Client: What is the target?

Consultant: A DUF4440 domain-containing protein from Gammaproteobacteria, possibly just one domain of it.

Client: These are the sequences.

Target: MLTNENENKVLQAVKLASEQWKAAFNRGDSVGCAAQYEVDAVMNATPFGQFKGREAIQGFWQQLIADGFSDVDYVEPKITVINEQSAVLTSGWKMNNASGVITNELWVLQSDGSAKLREDDFAAQ

Starting minibinder: QSSLYYKMYIIREKLKMYRRLIEEVEEDESLSEEEKEKILSKLRFKYFLYLLKFFNVKRKIRREERRERERQ

A model of the two together, with the target as the first chain:
Amino acid sequence: MLTNENENKVLQAVKLASEQWKAAFNRGDSVGCAAQYEVDAVMNATPFGQFKGREAIQGFWQQLIADGFSDVDYVEPKITVINEQSAVLTSGWKMNNASGVITNELWVLQSDGSAKLREDDFAAQ
Amino acid sequence: QSSLYYKMYIIREKLKMYRRLIEEVEEDESLSEEEKEKILSKLRFKYFLYLLKFFNVKRKIRREERRERERQ
């Protein structure tokens, strides 16, 4: 059952974690990016493909950073709380050399109160 | 701006290069399917990175061309 307090707790955890991911990317820290994902998270990054697990996801972000992608920001993010433990973020995104859409970021509360990504679906446009 | 057109030229040359490399690997009969998949995944990743850059610069060029027409 969702209460205003539980909904706000999920919302604030997702806001913090998404900002931490953005900050990590923008300082070139692929380990920090990957830390925002569950160990068994699945990322679908169009047109690149699917990346399963934190290690593969770290490799993807490391490779983008190494190739000079930077300055990521969200464009009109919307967070929809699903239940006491999860929310979905949708947004546009932009970088120095690319832009696109986030169609599904499923964020899940962890036992320590932080949010981590279970599913991450985005596309370059 | 002339710098955007130069960036576009460089990106187009990179896309041509990676496309050619991908075709060469696809046609290389000395490579197993597993070897091709490993090499192709890296090359396609690079190709897709430059494709992202291509569309981004293309949007910037179209925006600048619109601004120039409005000034004239």
């Amino acid at each position: 059952m969702l209460t205003n307090e539980n909904e706000n707790k999920v919302l604030q955890a997702v806001k913090l974690a998404s900002e931490q991911w953005k900050a990590a990317f923008n300082r070139g820290d692929s380990v920090g990016c990957a830390a925002q994902y569950e160990v068994d998270a699945v990322m679908n990054a169009t047109p690149f493909g699917q990346f399963k697990g934190r290690e593969a996801i770290q490799g993807f972000w490391q490779q983008l950073i190494a190739d000079g992608f930077s300055d990521v920001d969200y464009v009109e993010p919307k967070i929809t709380v699903i239940n006491e433990q999860s929310a979905v973020l949708t947004s546009g995104w932009k970088m120095n050399n690319a832009s696109g859409v986030i169609t599904n970021e499923l964020w899940v509360l962890q036992s320590d109160g932080s949010a981590k990504l279970r599913e991450d679906d985005f596309a370059a446009q | 701006q002339s710098s955007l057109y130069y960036k576009m030229y460089i990106i187009r040359e990179k896309l041509k290069m990676y496309r050619r490399l991908i075709e060469e690997v696809e046609e290389d009969e000395s490579l197993s399917e597993e070897e091709k998949e490993k090499i192709l995944s890296k090359l396609r990743f690079k190709y897709f990175l430059y494709l992202l850059k291509f569309f981004n610069v293309k949007r910037k060029i179209r925006r600048e061309e619109r601004r120039e027409r409005e000034r004239q």

Where is the site?

Consultant: The binder's second helix lies across target Pro47, Phe48, Phe60, Leu64, Phe69, Ala98 and Ala124, with polar neighbours including Asp67, Ser99 and Gln125. All structures and outcomes here are computed, and none has been measured. Each variant is compared with the incumbent, the best design so far.

Client: How does F45M with K53H change affinity?

Consultant: It probably lowers it. Binder Phe45 rests against target Phe48, Phe60, Gln63 and Leu64, and binder Lys53 against target Phe69 and Asn97. The variant has no reliable placement, and either change could be responsible.

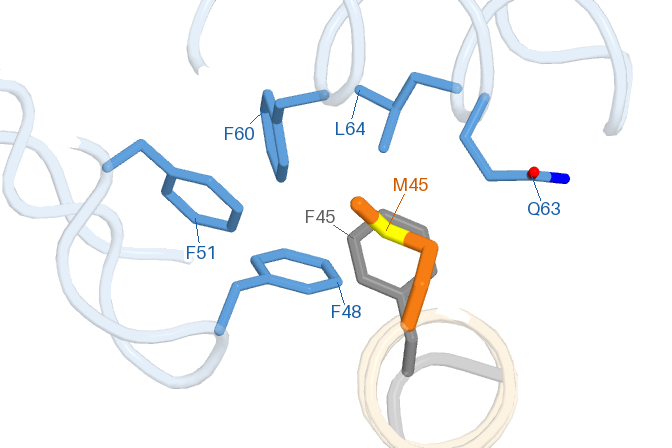
F45M near target Phe48, Phe60 and Leu64, with the old side chain gray, the new orange and the target blue. These views use one predicted model apiece and draw its polar contacts as dashes; some don't hold up in repeat predictions, and the text doesn't count them.

Client: What do F45I and R59W do to recognition?

Consultant: Predicted recognition suffers, and the docking becomes uncertain. Binder Arg59 hydrogen-bonds to target Ser99 and the Gln125 backbone. Tryptophan may not reproduce those bonds, but position 45 also loses its ring.

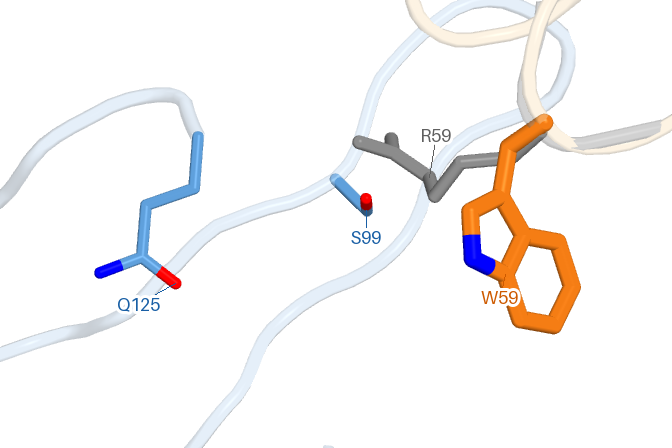
R59W overlaid on the incumbent's pose, near target Ser99 and Gln125.

Client: Should the R59Q variant bind worse than the incumbent?

Consultant: Yes, worse by prediction, with no dependable pose. Glutamine can hydrogen-bond but is shorter and uncharged, so reach or charge may matter.

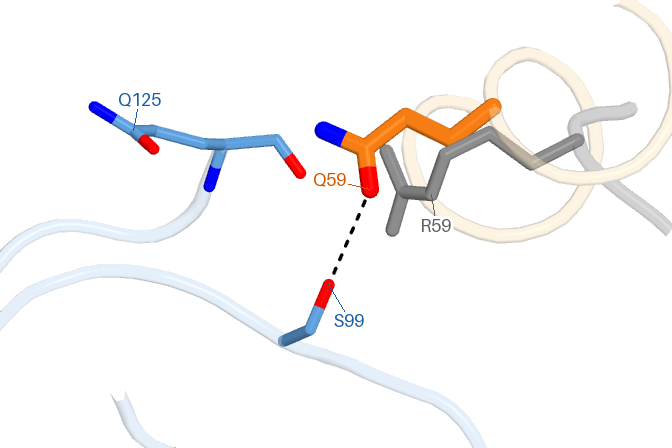
R59Q beside target Ser99 and Gln125.

Client: Imagine changing only N56M. How does affinity compare?

Consultant: Predicted affinity is far lower. Binder Asn56 hydrogen-bonds to the target's Asn96 backbone and touches Asn97 and Ala98. No convincing pose remains; perhaps long, nonpolar methionine is ill suited to this polar loop.

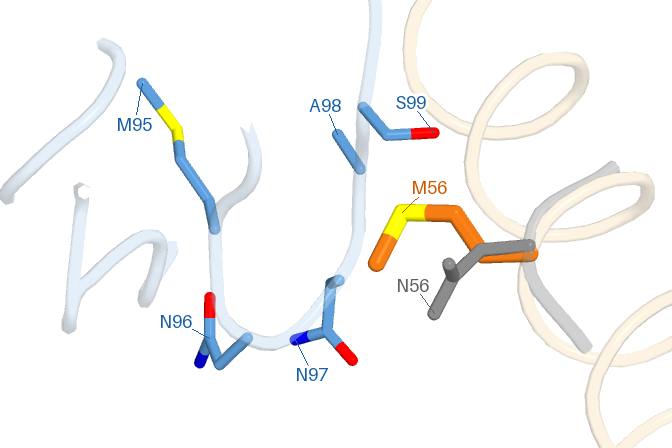
N56M overlaid near target Asn96, Asn97 and Ala98.

Client: If we make F48W and R59Y, do we lose affinity?

Consultant: Yes, modelled affinity falls and placement is uncertain. Binder Phe48 sits against target Pro47 and Phe48, where tryptophan might be too bulky. Losing binder Arg59 could equally explain it.

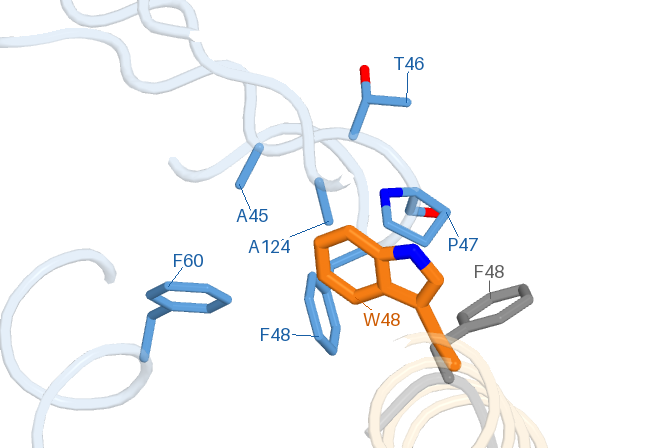
F48W overlaid near target Pro47 and Phe48.

Client: With F45Y and N56T, would binding suffer?

Consultant: Yes, it is expected to, and the pose is unresolved. Tyrosine brings a hydroxyl to a largely hydrophobic patch, while threonine may fall short of the target's Asn96 backbone.

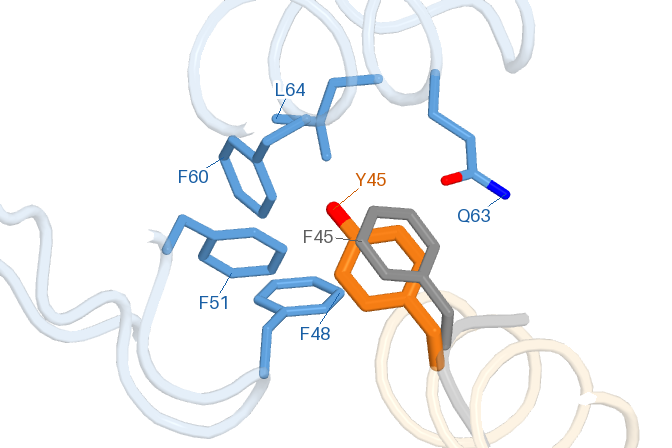
F45Y overlaid near target Phe48, Phe60 and Leu64.

Client: How does L49F change affinity?

Consultant: It probably lowers it sharply. Binder Leu49 nestles among target Phe48, Leu64, Asp67 and Phe69. No credible pose emerges, which suggests there is little room for a ring.

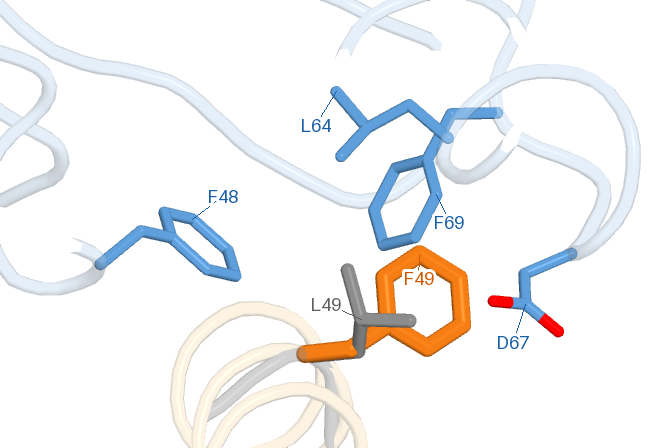
L49F overlaid near target Phe48, Leu64, Asp67 and Phe69.

Client: What is the effect of F45Y and L49H on recognition?

Consultant: Computed recognition suffers, without a settled pose. Both changes put polar groups near target Phe48 and Leu64, and position 49 again gains a ring, but their effects cannot be separated.

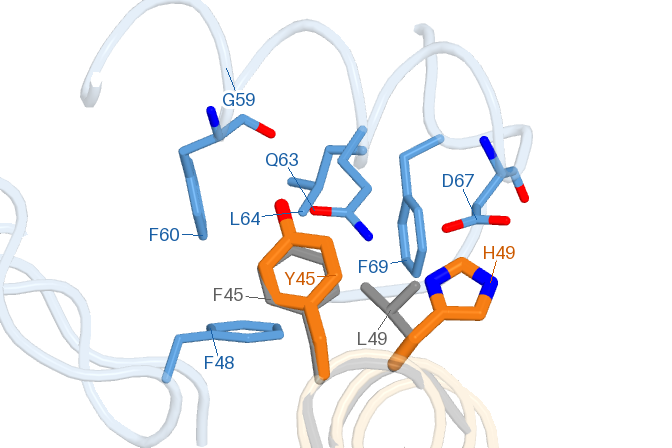
F45Y and L49H overlaid near target Phe48, Phe60, Leu64 and Phe69.

Client: We are choosing designs to keep. Should R59H bind worse?

Consultant: Yes, it is predicted to, and its placement is doubtful. Short and mostly neutral, histidine may fail to bridge target Ser99 and Gln125 as arginine does.

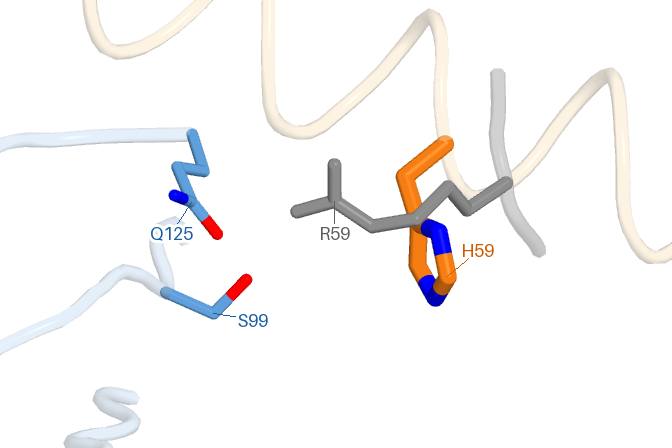
R59H beside target Ser99 and Gln125.

Client: Suppose a variant differs only by F45Y and R59E. How does it compare?

Consultant: Its expected affinity is much lower, with no trustworthy pose. Glutamate reverses the charge and cannot donate arginine's hydrogen bonds, though the tyrosine may contribute too.

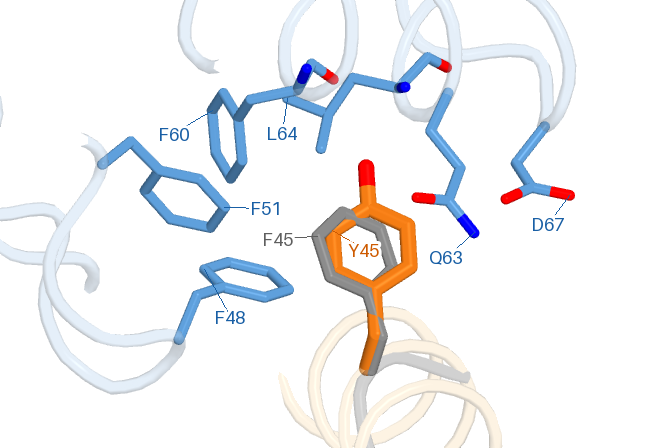
F45Y overlaid near target Phe60, Gln63 and Leu64.

Client: If we make L52M, do we lose affinity?

Consultant: No, we gain a great deal in the prediction, and this becomes the incumbent. Binder Leu52 touches target Pro47, Phe48, Phe69, Ala98 and Ala124; methionine keeps all but Pro47. The contacts alone don't explain the gain, though a flexible, unbranched chain may fit this hydrophobic hollow better.

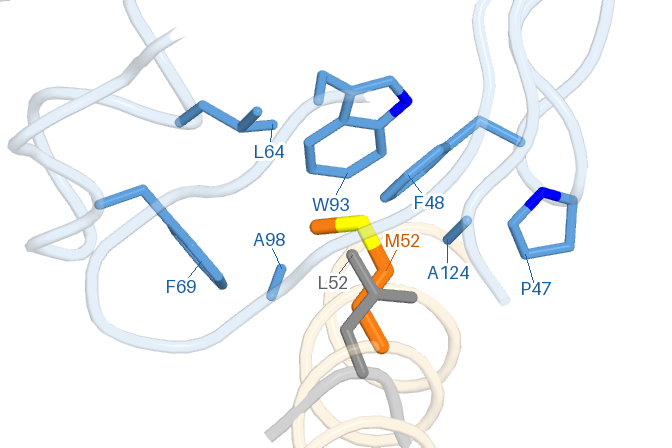
L52M among target Pro47, Phe48, Phe69, Ala98 and Ala124.

Client: If F45I and K46R were made, would binding suffer?

Consultant: Yes, predicted binding suffers badly, and the pose is uncertain. Binder Lys46 forms a salt bridge with target Asp67. Arginine keeps the charge but alters the geometry, while isoleucine lacks phenylalanine's flat face.

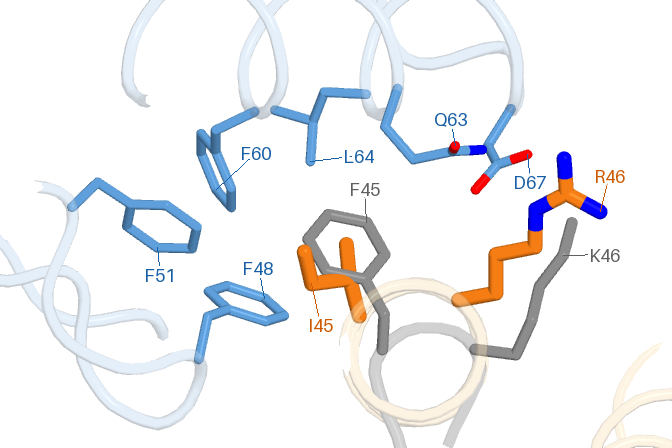
F45I and K46R near target Phe48, Phe60 and Asp67.

Client: How do F45L and K46R change affinity?

Consultant: They probably lower it greatly, again leaving no reliable pose. Leucine may cover target Phe48 and Phe60 poorly, but both variants share K46R, so the arginine could be the cause.

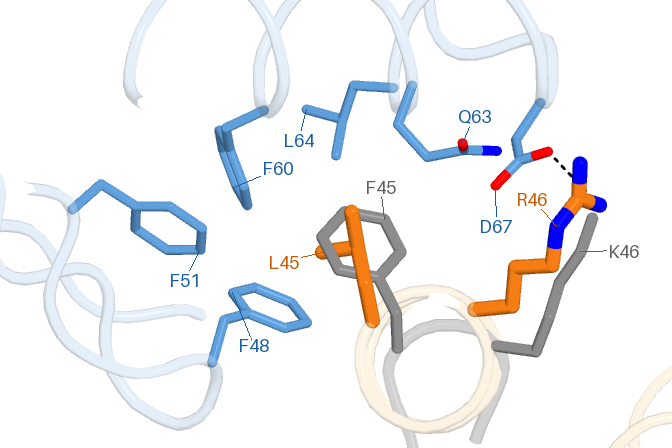
F45L and K46R near target Phe60, Leu64 and Asp67.

Client: Help me understand how F48H and K53R affect recognition.

Consultant: Modelled recognition improves, and both changes join the incumbent. Binder His48 keeps phenylalanine's contacts with target Pro47 and Phe48. Binder Arg53 touches target Phe69, as lysine does, and adds a hydrogen bond to the Asp67 backbone. That bond may help, but neither change is isolated.

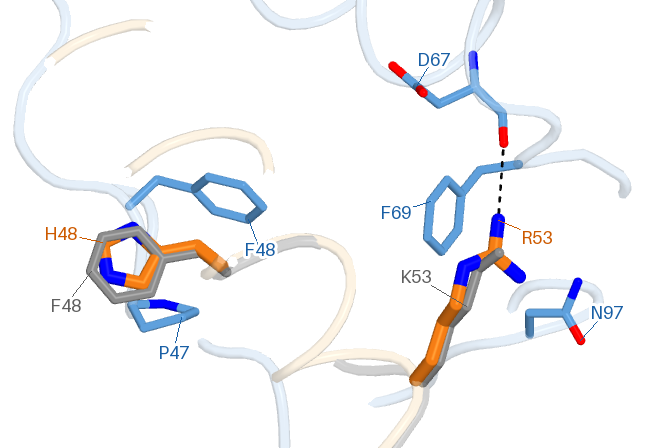
K53R and F48H near target Pro47, Phe48, Asp67 and Phe69.

Client: Should the variant with H48V and M52W bind worse?

Consultant: Yes, far worse by prediction, with no clear placement. Valine removes the ring beside target Pro47. Tryptophan may overfill the space binder Met52 occupies, here among target Phe48, Leu64, Phe69, Ala98 and Ala124.

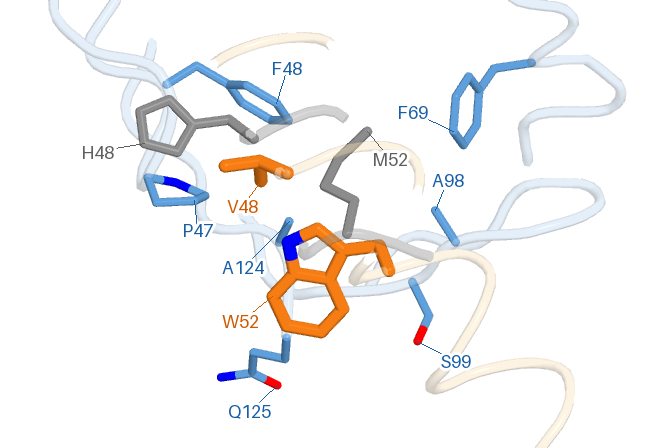
M52W and H48V near target Pro47, Phe48, Phe69 and Ala124.

Client: Imagine N56H alone. How would affinity compare?

Consultant: Predicted affinity is roughly unchanged, so asparagine stays. In this incumbent, binder Asn56 already lacks its bond to target Asn96, and histidine keeps the contacts with Asn97 and Ala98. Another compact polar side chain seems acceptable.

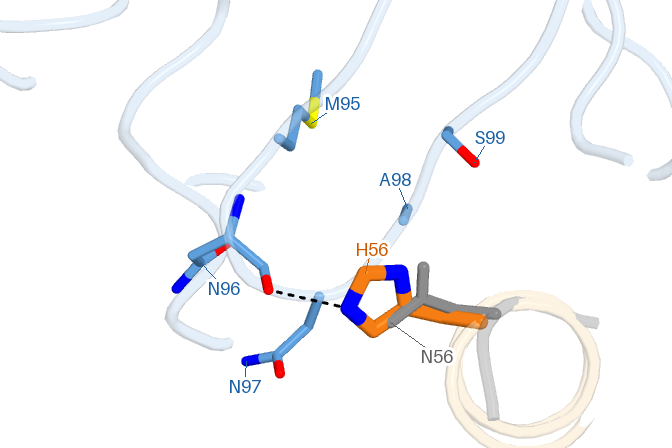
N56H beside target Asn96, Asn97 and Ala98.

Client: If we make M52S, do we lose affinity?

Consultant: Yes, computed affinity falls steeply and the docking is unresolved. Small, polar serine presumably leaves the hollow by target Phe48 and Phe69 unfilled.

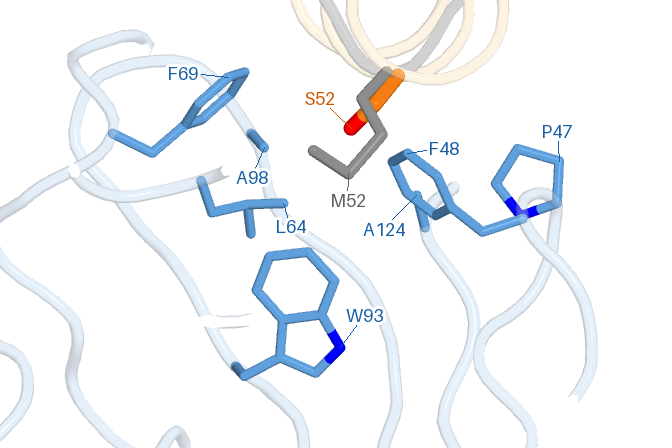
M52S overlaid near target Phe48, Phe69, Ala98 and Ala124.

Client: Would binding suffer with L49A and R59K?

Consultant: No, it is predicted to improve, and both changes are kept. Binder Ala49 retains leucine's contacts with target Phe48 and Phe69 but gives up Leu64 and Asp67. Binder Lys59 preserves both of arginine's hydrogen bonds and also rests against target Gln125. Less crowding or that extra contact might help; the credit cannot be divided.

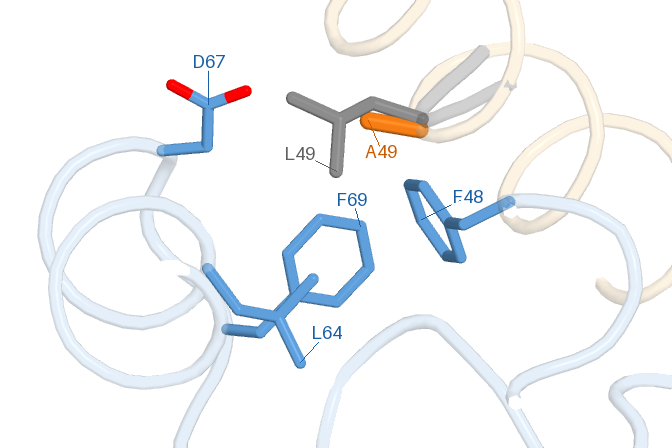
L49A near target Phe48, Leu64, Asp67 and Phe69.

Client: Which design is best overall?

Consultant: That last variant, carrying F48H, L49A, L52M, K53R and R59K. It is predicted to bind far better than the start, with a confidently modelled interface.

Final sequence: QSSLYYKMYIIREKLKMYRRLIEEVEEDESLSEEEKEKILSKLRFKYHAYLMRFFNVKKKIRREERRERERQ

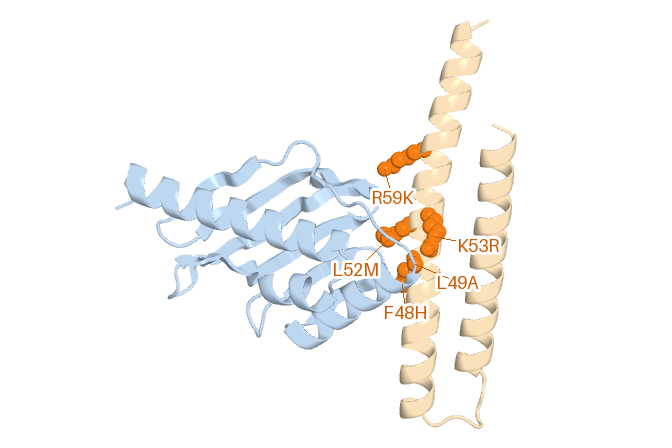
The final complex, with the target pale blue, the binder pale orange and changed side chains as orange spheres.

Client: What does this target want from a binder?

Consultant: The predictions favor a helix with a hydrophobic centre and positively charged flanks. The clearest preference is methionine at binder position 52, against target Phe48, Phe69, Ala98 and Ala124. They also favor keeping binder Phe45 and the Lys46 salt bridge to target Asp67, although neither is changed alone.

Elsewhere on the binder, they suggest a modest ring at 48, a small aliphatic side chain at 49, arginine at 53, and asparagine or histidine at 56. Position 59 seems to need a long, positive hydrogen-bond donor for target Ser99 and Gln125.

On single-change evidence, avoid phenylalanine at 49, serine at 52, methionine at 56, and glutamine or histidine at 59. Tryptophan at 48 or 52 also looks unpromising, but appears only alongside other changes.